Minibinder substitutions against an archaeal META domain

The binder covers a surface made largely of beta strands and their connecting loops, where hydrophobic side chains lie among charged and polar ones. The target is a META domain-containing protein from a Methanomassiliicoccales archaeon, and the binder is a helical miniprotein of 88 residues. All structures and outcomes here come from prediction, so they are plausible estimates and not measurements.

Target sequence: MNSNKSSLPVIDRIWSLEEMVLGKRTLKAEKGLFTLFLEVDGNARMRVDCNRAHGSYRLRKDSLSFGPLAATRAYCGGESLHDHFLQLIEATHSYKIQGDRLTLISLDGMLIFSPLG

Starting binder: DEEFDFTEKERKELERIFEKAERYVRNAKRGRASVDSPEGQELKRELVSFLDSLVNDSASKASQAIAFLRKRGGEEFMSHLRKLMKSQ

Here is the predicted structure of the unmutated complex.
Amino acid sequence: MNSNKSSLPVIDRIWSLEEMVLGKRTLKAEKGLFTLFLEVDGNARMRVDCNRAHGSYRLRKDSLSFGPLAATRAYCGGESLHDHFLQLIEATHSYKIQGDRLTLISLDGMLIFSPLG
Amino acid sequence: DEEFDFTEKERKELERIFEKAERYVRNAKRGRASVDSPEGQELKRELVSFLDSLVNDSASKASQAIAFLRKRGGEEFMSHLRKLMKSQ
Repeated sequence: MNSNKSSLPVIDRIWSLEEMVLGKRTLKAEKGLFTLFLEVDGNARMRVDCNRAHGSYRLRKDSLSFGPLAATRAYCGGESLHDHFLQLIEATHSYKIQGDRLTLISLDGMLIFSPLG
Repeated sequence: DEEFDFTEKERKELERIFEKAERYVRNAKRGRASVDSPEGQELKRELVSFLDSLVNDSASKASQAIAFLRKRGGEEFMSHLRKLMKSQ
């Protein structure tokens, strides 16, 4: 059993949003409500509260970015982080992984994930 | 305005990056720099590296650095930086 990695692989893993950082605000997310899965074929799939989204992604040495997203359009409620999540995904330019924590970085804010399961 | 949780070293680096970013934006508006120019590429690399180092401490600190840049530079300035950061 190989267990010598210091950080988990980013692709082919279900990531669950734990926190969203917007300016000075840190907003917690319910486990499993917002998820990200980067398929090996270059397609990203997401749960976005009551909706589902998908689109292409590009992963390079120090960068991660997403192409245009196609999403279902149900209304998830006024308190939902739905719109903020999509905004931050679309703005993402880089990422950092530290152990089992994945942080997506943009000039609009940060999304912090942990593995689901 | 508001207190930020930066060390002296981080504060100096943030000020230096802001000055470099402001110069880039001025040059880009005059057609003397672009996302593909040496100046643009250097700024992108430095900003990515700086934000990455701040995320080592916390995502909140990195987000505060972004807020600093937005407050000082304004939305047009940030629009140029977003275009730079999304470039390949």

At the start, the binder's second helix lies against the target's Lys96, Thr103 and Ile105, its third reaches Gly23, Met110 and Ile112, and its third and fourth meet around Leu107. Each step alters the binder and is compared with the running best.

Step 1 is Asn56Gly + Arg70Asn, and the predicted effect is positive. Asn56 hydrogen bonds to the target's Lys96 and Gln98, whereas glycine uses its backbone to bond to Gln98. Asn70 gives up the arginine's hydrogen bond to the target's Leu107 backbone. Losing a side chain may let the second helix sit closer, but the two substitutions cannot be separated. Both enter the running best.

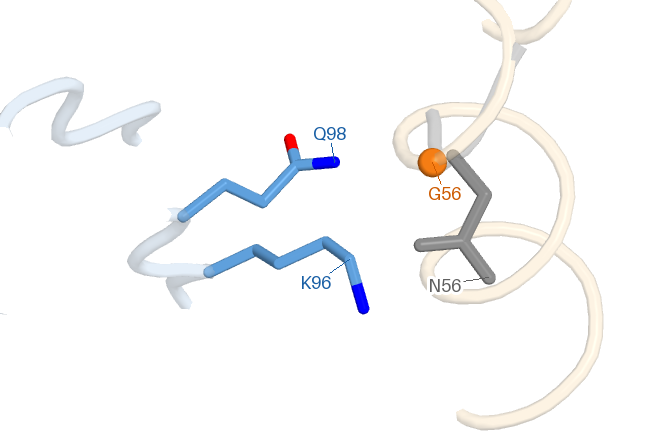
Asn56Gly beside target Lys96 and Gln98, with the old side chain gray, the new residue orange and the target blue. Each close-up shows one of several predicted models, with close polar atoms joined by dashes; a bond that most other predictions lack is treated as absent in the text.

Step 2, Val55Thr + Gln88Met, sends computed binding sharply down. Threonine keeps valine's packing on the target's Lys96 and Thr103 and adds a backbone hydrogen bond to Lys96, but loses Ile105. Met88 still rests on the target's Arg58 without glutamine's hydrogen bond. A hydroxyl may be a poor substitute for a methyl beside Ile105, though either change could be responsible.

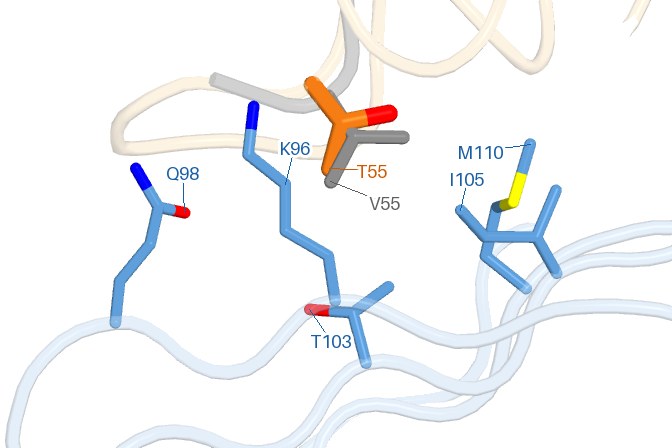
Val55Thr with target Lys96, Thr103 and Ile105.

In step 3, Leu51Met + Leu81Phe is predicted to diminish binding greatly. Leu51 sits against the target's Ile105, while the more flexible methionine only grazes Ile105 and Met110. Position 81 hardly reaches the target's Leu107 with either side chain. Looser packing at 51 is a plausible cause, as is extra bulk at 81.

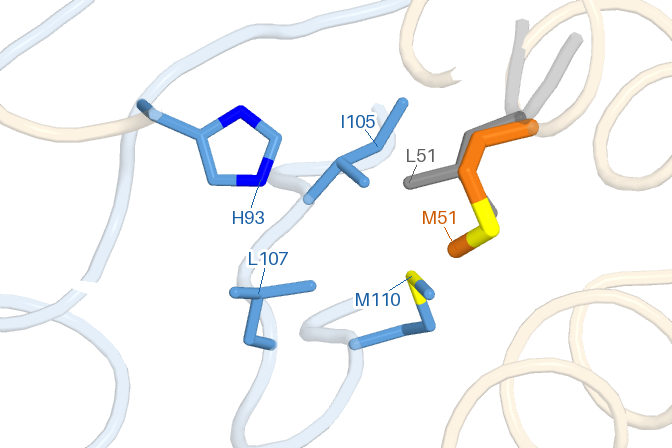
Leu51Met near target Ile105 and Met110.

Step 4 makes Ala62Leu alone, which is computed to be strongly unfavorable. Alanine just brushes the target's Met110, and leucine packs against both Met110 and Ile105. However, binder Leu51 loses Ile105, Ala59 loses Ile112, and Asp52 exchanges its salt bridge to Lys96 for a backbone hydrogen bond. The larger side chain seems to wedge its neighbors off the target.

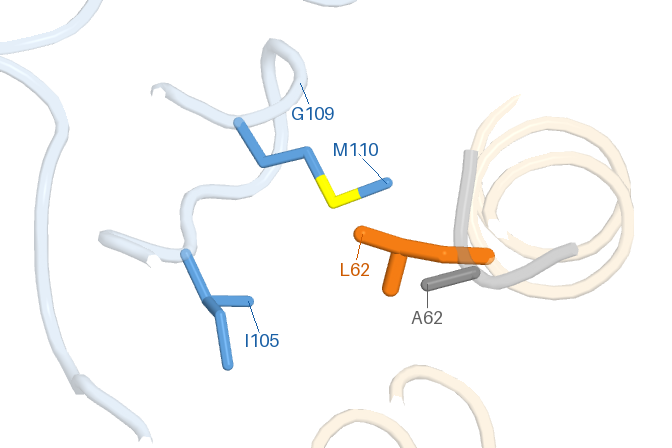
Ala62Leu with target Ile105 and Met110.

Step 5, Arg82Gln + Gln88Arg, is predicted to destabilize the complex. Gln82 stays against the target's Leu107 but turns a salt bridge with Asp108 into a neutral hydrogen bond. Arg88 bonds to the target's Ser65 while bringing a positive charge close to Arg58, which Gln88 hydrogen bonds to. Both changes appear to worsen the charge match.

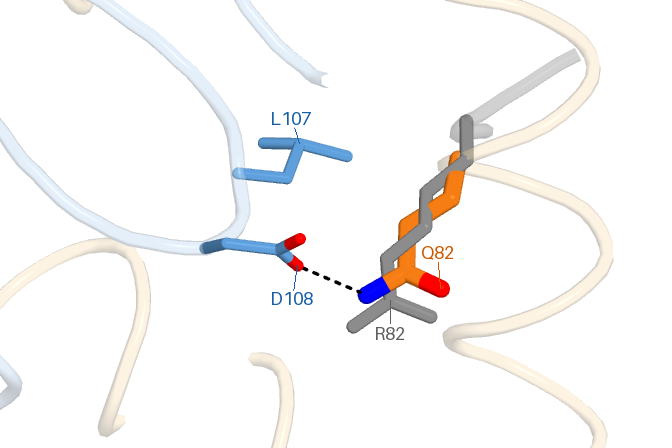
Arg82Gln beside target Leu107 and Asp108.

With Glu2Asp + Arg82Gln in step 6, computed binding goes down. Neither acid at position 2 holds a steady contact in these models, and Gln82 again gives up the salt bridge to the target's Asp108. The repeated loss suggests that the positive charge at 82 matters.

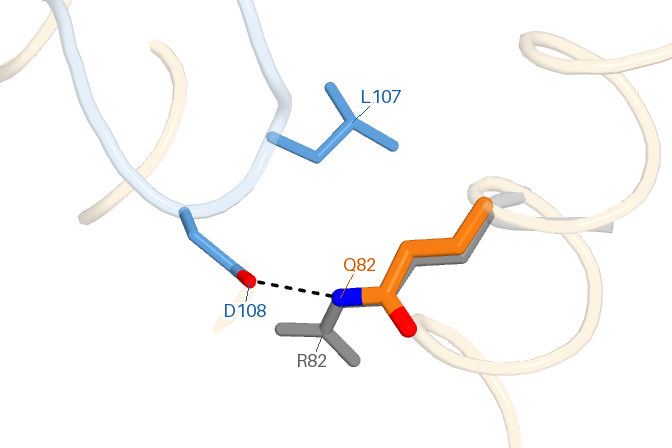
Arg82Gln with target Leu107 and Asp108.

Step 7 is Asp52Gln, which is predicted to boost binding. Aspartate packs on the target's Lys96 and forms a salt bridge with it. Glutamine instead hydrogen bonds to the backbones of the target's Asp62 and Tyr95, and binder Val48 settles against Ser94. A longer, neutral amide that can donate hydrogen bonds apparently suits this spot better than an exposed ion pair. Gln52 joins the running best.

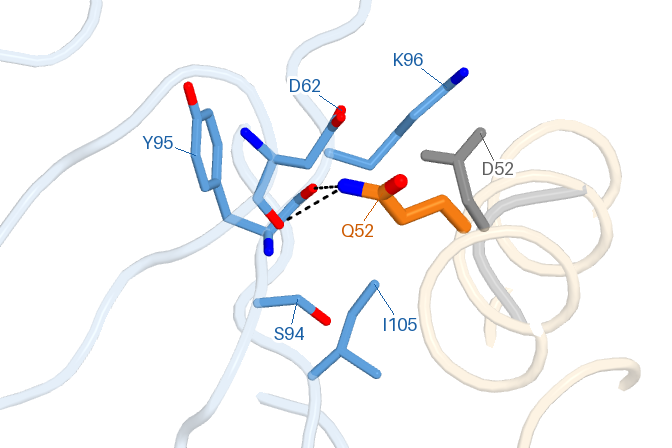
Asp52Gln among target Asp62, Tyr95 and Lys96.

For step 8, Leu47Val + Val55Ala, the predicted effect is negative. Ala55 makes a backbone hydrogen bond to the target's Arg101 but lacks valine's packing on Lys96, Thr103 and Ile105. Position 47 loses only a marginal touch on the target's Leu107, so the missing bulk at 55 is the likelier cause.

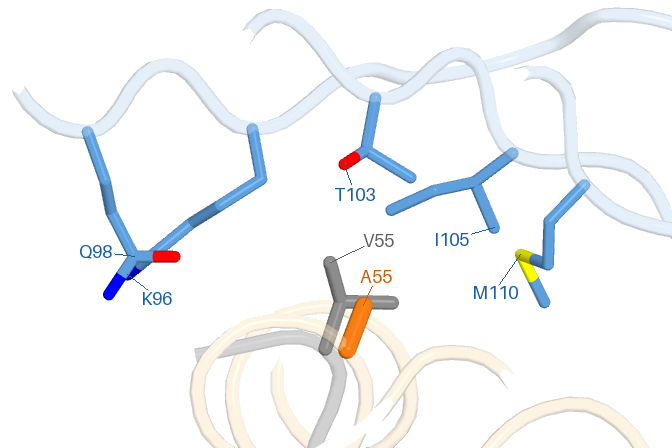
Val55Ala with target Lys96, Thr103 and Ile105.

Step 9, Gln52Phe + Leu81Tyr, is computed to be highly unfavorable. The phenyl ring spreads over the target's Asp62, Tyr95, Lys96 and Ile105 but cannot make glutamine's hydrogen bonds. Binder Val48, Leu51 and Gly56 lose their holds on Ser94, Ile105 and Gln98, suggesting a displaced second helix. Tyr81, like leucine, scarcely meets the target and may share the blame.

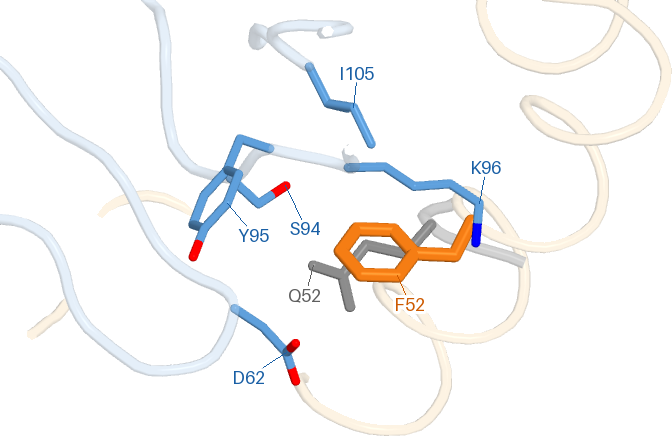
Gln52Phe against target Asp62, Tyr95, Lys96 and Ile105.

In step 10, Leu51Phe + Val55Glu is predicted to destabilize the complex severely. Phe51 extends leucine's contact with the target's Ile105 to His93 and Leu107, but Glu55 keeps no lasting contact, even with Lys96. A charge probably fits poorly in valine's largely nonpolar site, although the ring at 51 could also be costly.

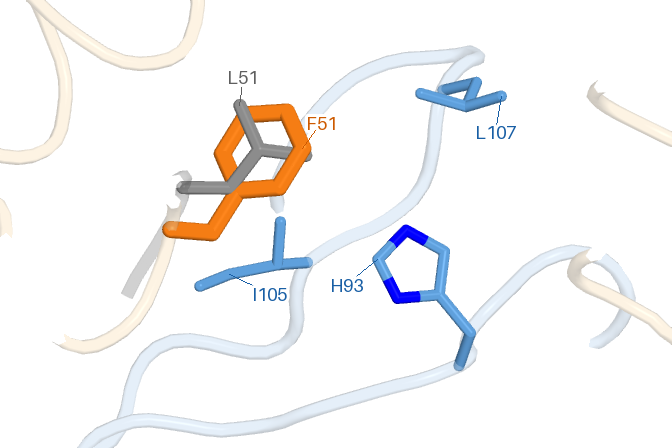
Leu51Phe with target His93, Ile105 and Leu107.

Step 11 tries Glu2Asp alone, and computed binding is essentially unchanged. In these models either acid forms a salt bridge with the target's Lys24, so length seems unimportant here. This also points to Arg82Gln as the cause of the loss in step 6. The running best keeps Glu2.

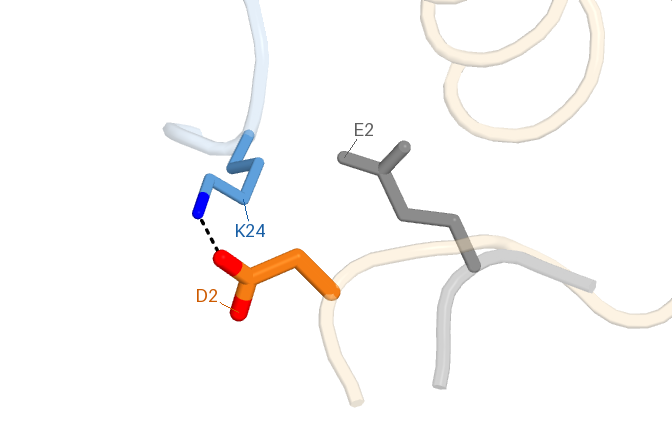
Glu2Asp near target Lys24, with the old binder laid onto the new pose.

Step 12, Val48His + Ile66Ala, is predicted to stabilize the complex. Position 48 moves from the target's Ser94 to Asp62, a reasonable neighbor for a polar ring, and Ala66 retains isoleucine's contact with Leu107. Binder Ser63 gains packing and a hydrogen bond at the target's Val21, and Asp5 pairs with Lys24, while Gln88 loses its bond to Arg58. The smaller residue at 66 may let the third helix settle closer, but neither substitution is tested alone. Both are carried forward.

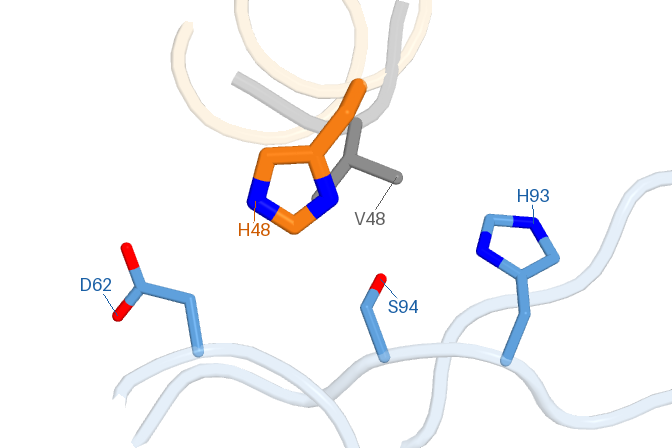
Val48His near target Asp62 and Ser94.

With Gln64Gly + Leu81Tyr in step 13, computed binding drops steeply. Gln64 lies against the target's Lys24, whereas glycine only skims Gly23 and may weaken the helix. Binder Phe4 gains contact with this loop, but Asp5 loses Lys24 and Arg82 loses Leu107. Tyr81 again adds no real contact and could be disturbing the binder's own packing.

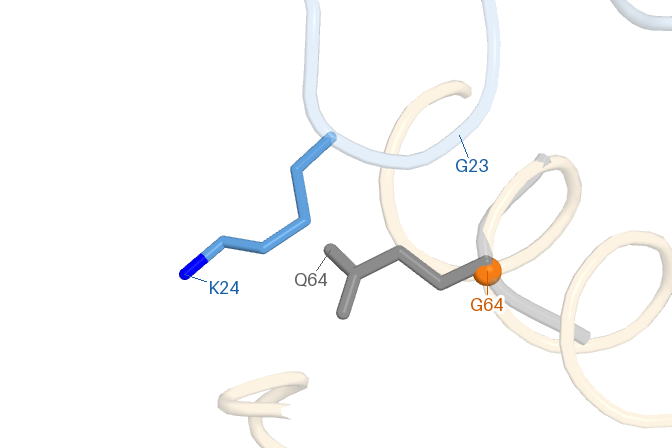
Gln64Gly beside target Gly23 and Lys24.

Step 14, Arg11Met + Ser63Ala, has a neutral predicted effect. Position 11 has no steady target contact either way. Ala63 keeps serine's packing on the target's Val21 and Gly23 without the hydrogen bonds to their backbones, so small size may matter more than the hydroxyl. Neither substitution is kept.

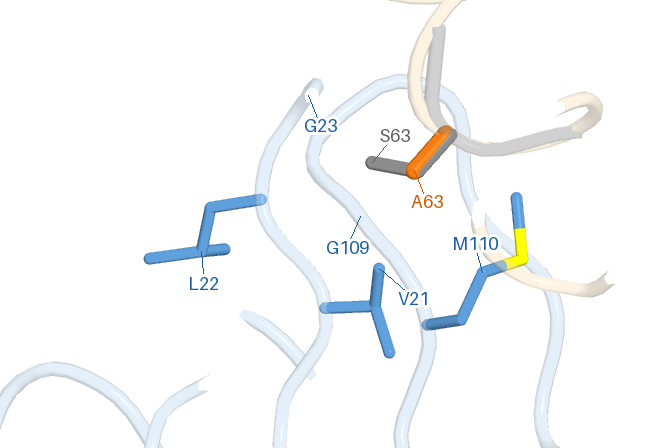
Ser63Ala with target Val21 and Gly23.

In step 15, Ala62Ile + Ser63Trp is predicted to diminish binding substantially. Ile62 contacts the target's Met110, as alanine now does. Trp63 lies on Gly23 and Lys24, giving up Val21 and serine's hydrogen bonds. Binder Leu51 loses Ile105, as it does with leucine at 62, and Gly56 loses Gln98. Bulk at one or both positions probably pries the interface apart.

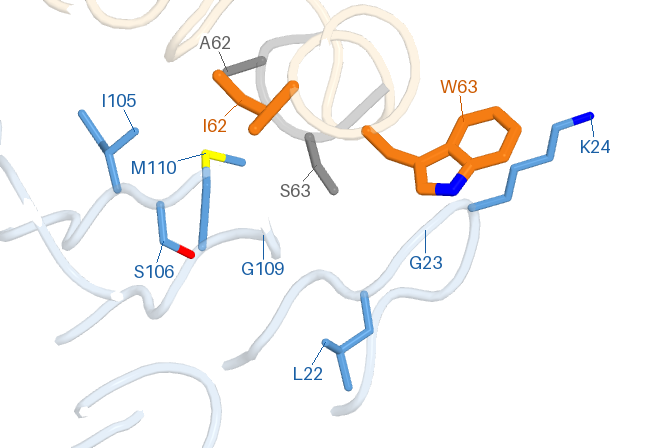
Ala62Ile + Ser63Trp with target Gly23, Lys24 and Met110.

Step 16, Glu3Asp + Glu22Leu, leaves computed binding about level. Asp3 forms a backbone hydrogen bond to the target's Lys24, which Glu3 only brushes, and binder position 22 makes no steady contact with either side chain. These peripheral changes seem to matter little and are not kept.

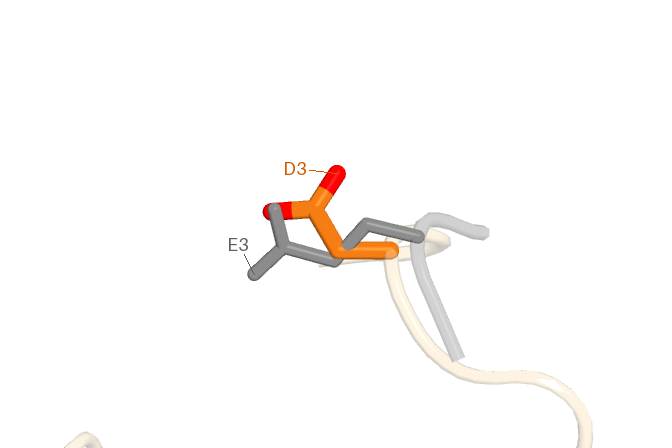
Close-up of Glu3Asp, with no target residue near enough to be drawn.

The overall best is the design from step 12, carrying Val48His + Asp52Gln + Asn56Gly + Ile66Ala + Arg70Asn. Its interface is confidently modelled, and it is predicted to bind far better than the start.

Final binder: DEEFDFTEKERKELERIFEKAERYVRNAKRGRASVDSPEGQELKRELHSFLQSLVGDSASKASQAAAFLNKRGGEEFMSHLRKLMKSQ

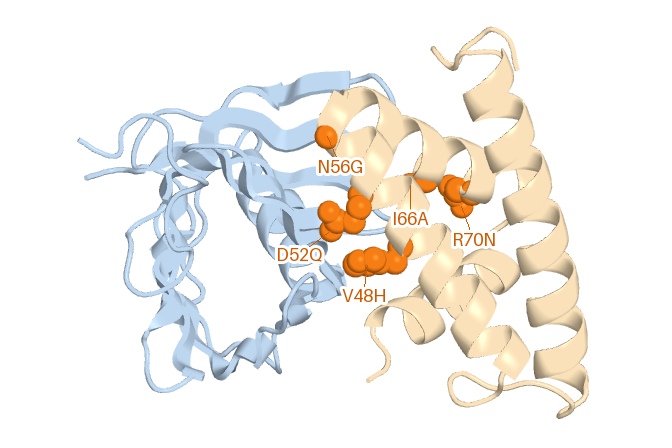
The final complex, with the target pale blue, the binder pale orange and side chains that differ from the start as orange spheres.

The predictions favor a binder that covers the target's hydrophobic patch with modest side chains. Binder Leu51 and Val55 hold Ile105, with the valine also on Lys96 and Thr103, while Ala59 and Ala62 lie on Met110. Ala66, Met78, Arg82 and Met85 surround the target's Leu107. Around this core, the models prefer glutamine at binder position 52 to reach the Tyr95 backbone, a positive charge at 82 for Asp108, and serine or alanine at 63 against Val21 and Gly23. Binder His48 beside Asp62, Gly56 beside Gln98 and Ala66 come from favorable pairs, so their individual worth is uncertain.

The clearest thing to avoid is bulk at binder position 62. Paired substitutions also argue, less directly, against replacing Leu51 or Val55, against aromatic rings at 52, 63 or 81, and against glycine at 64. On this surface, a larger side chain that touches more of the target often comes with lost contacts elsewhere and weaker predicted binding.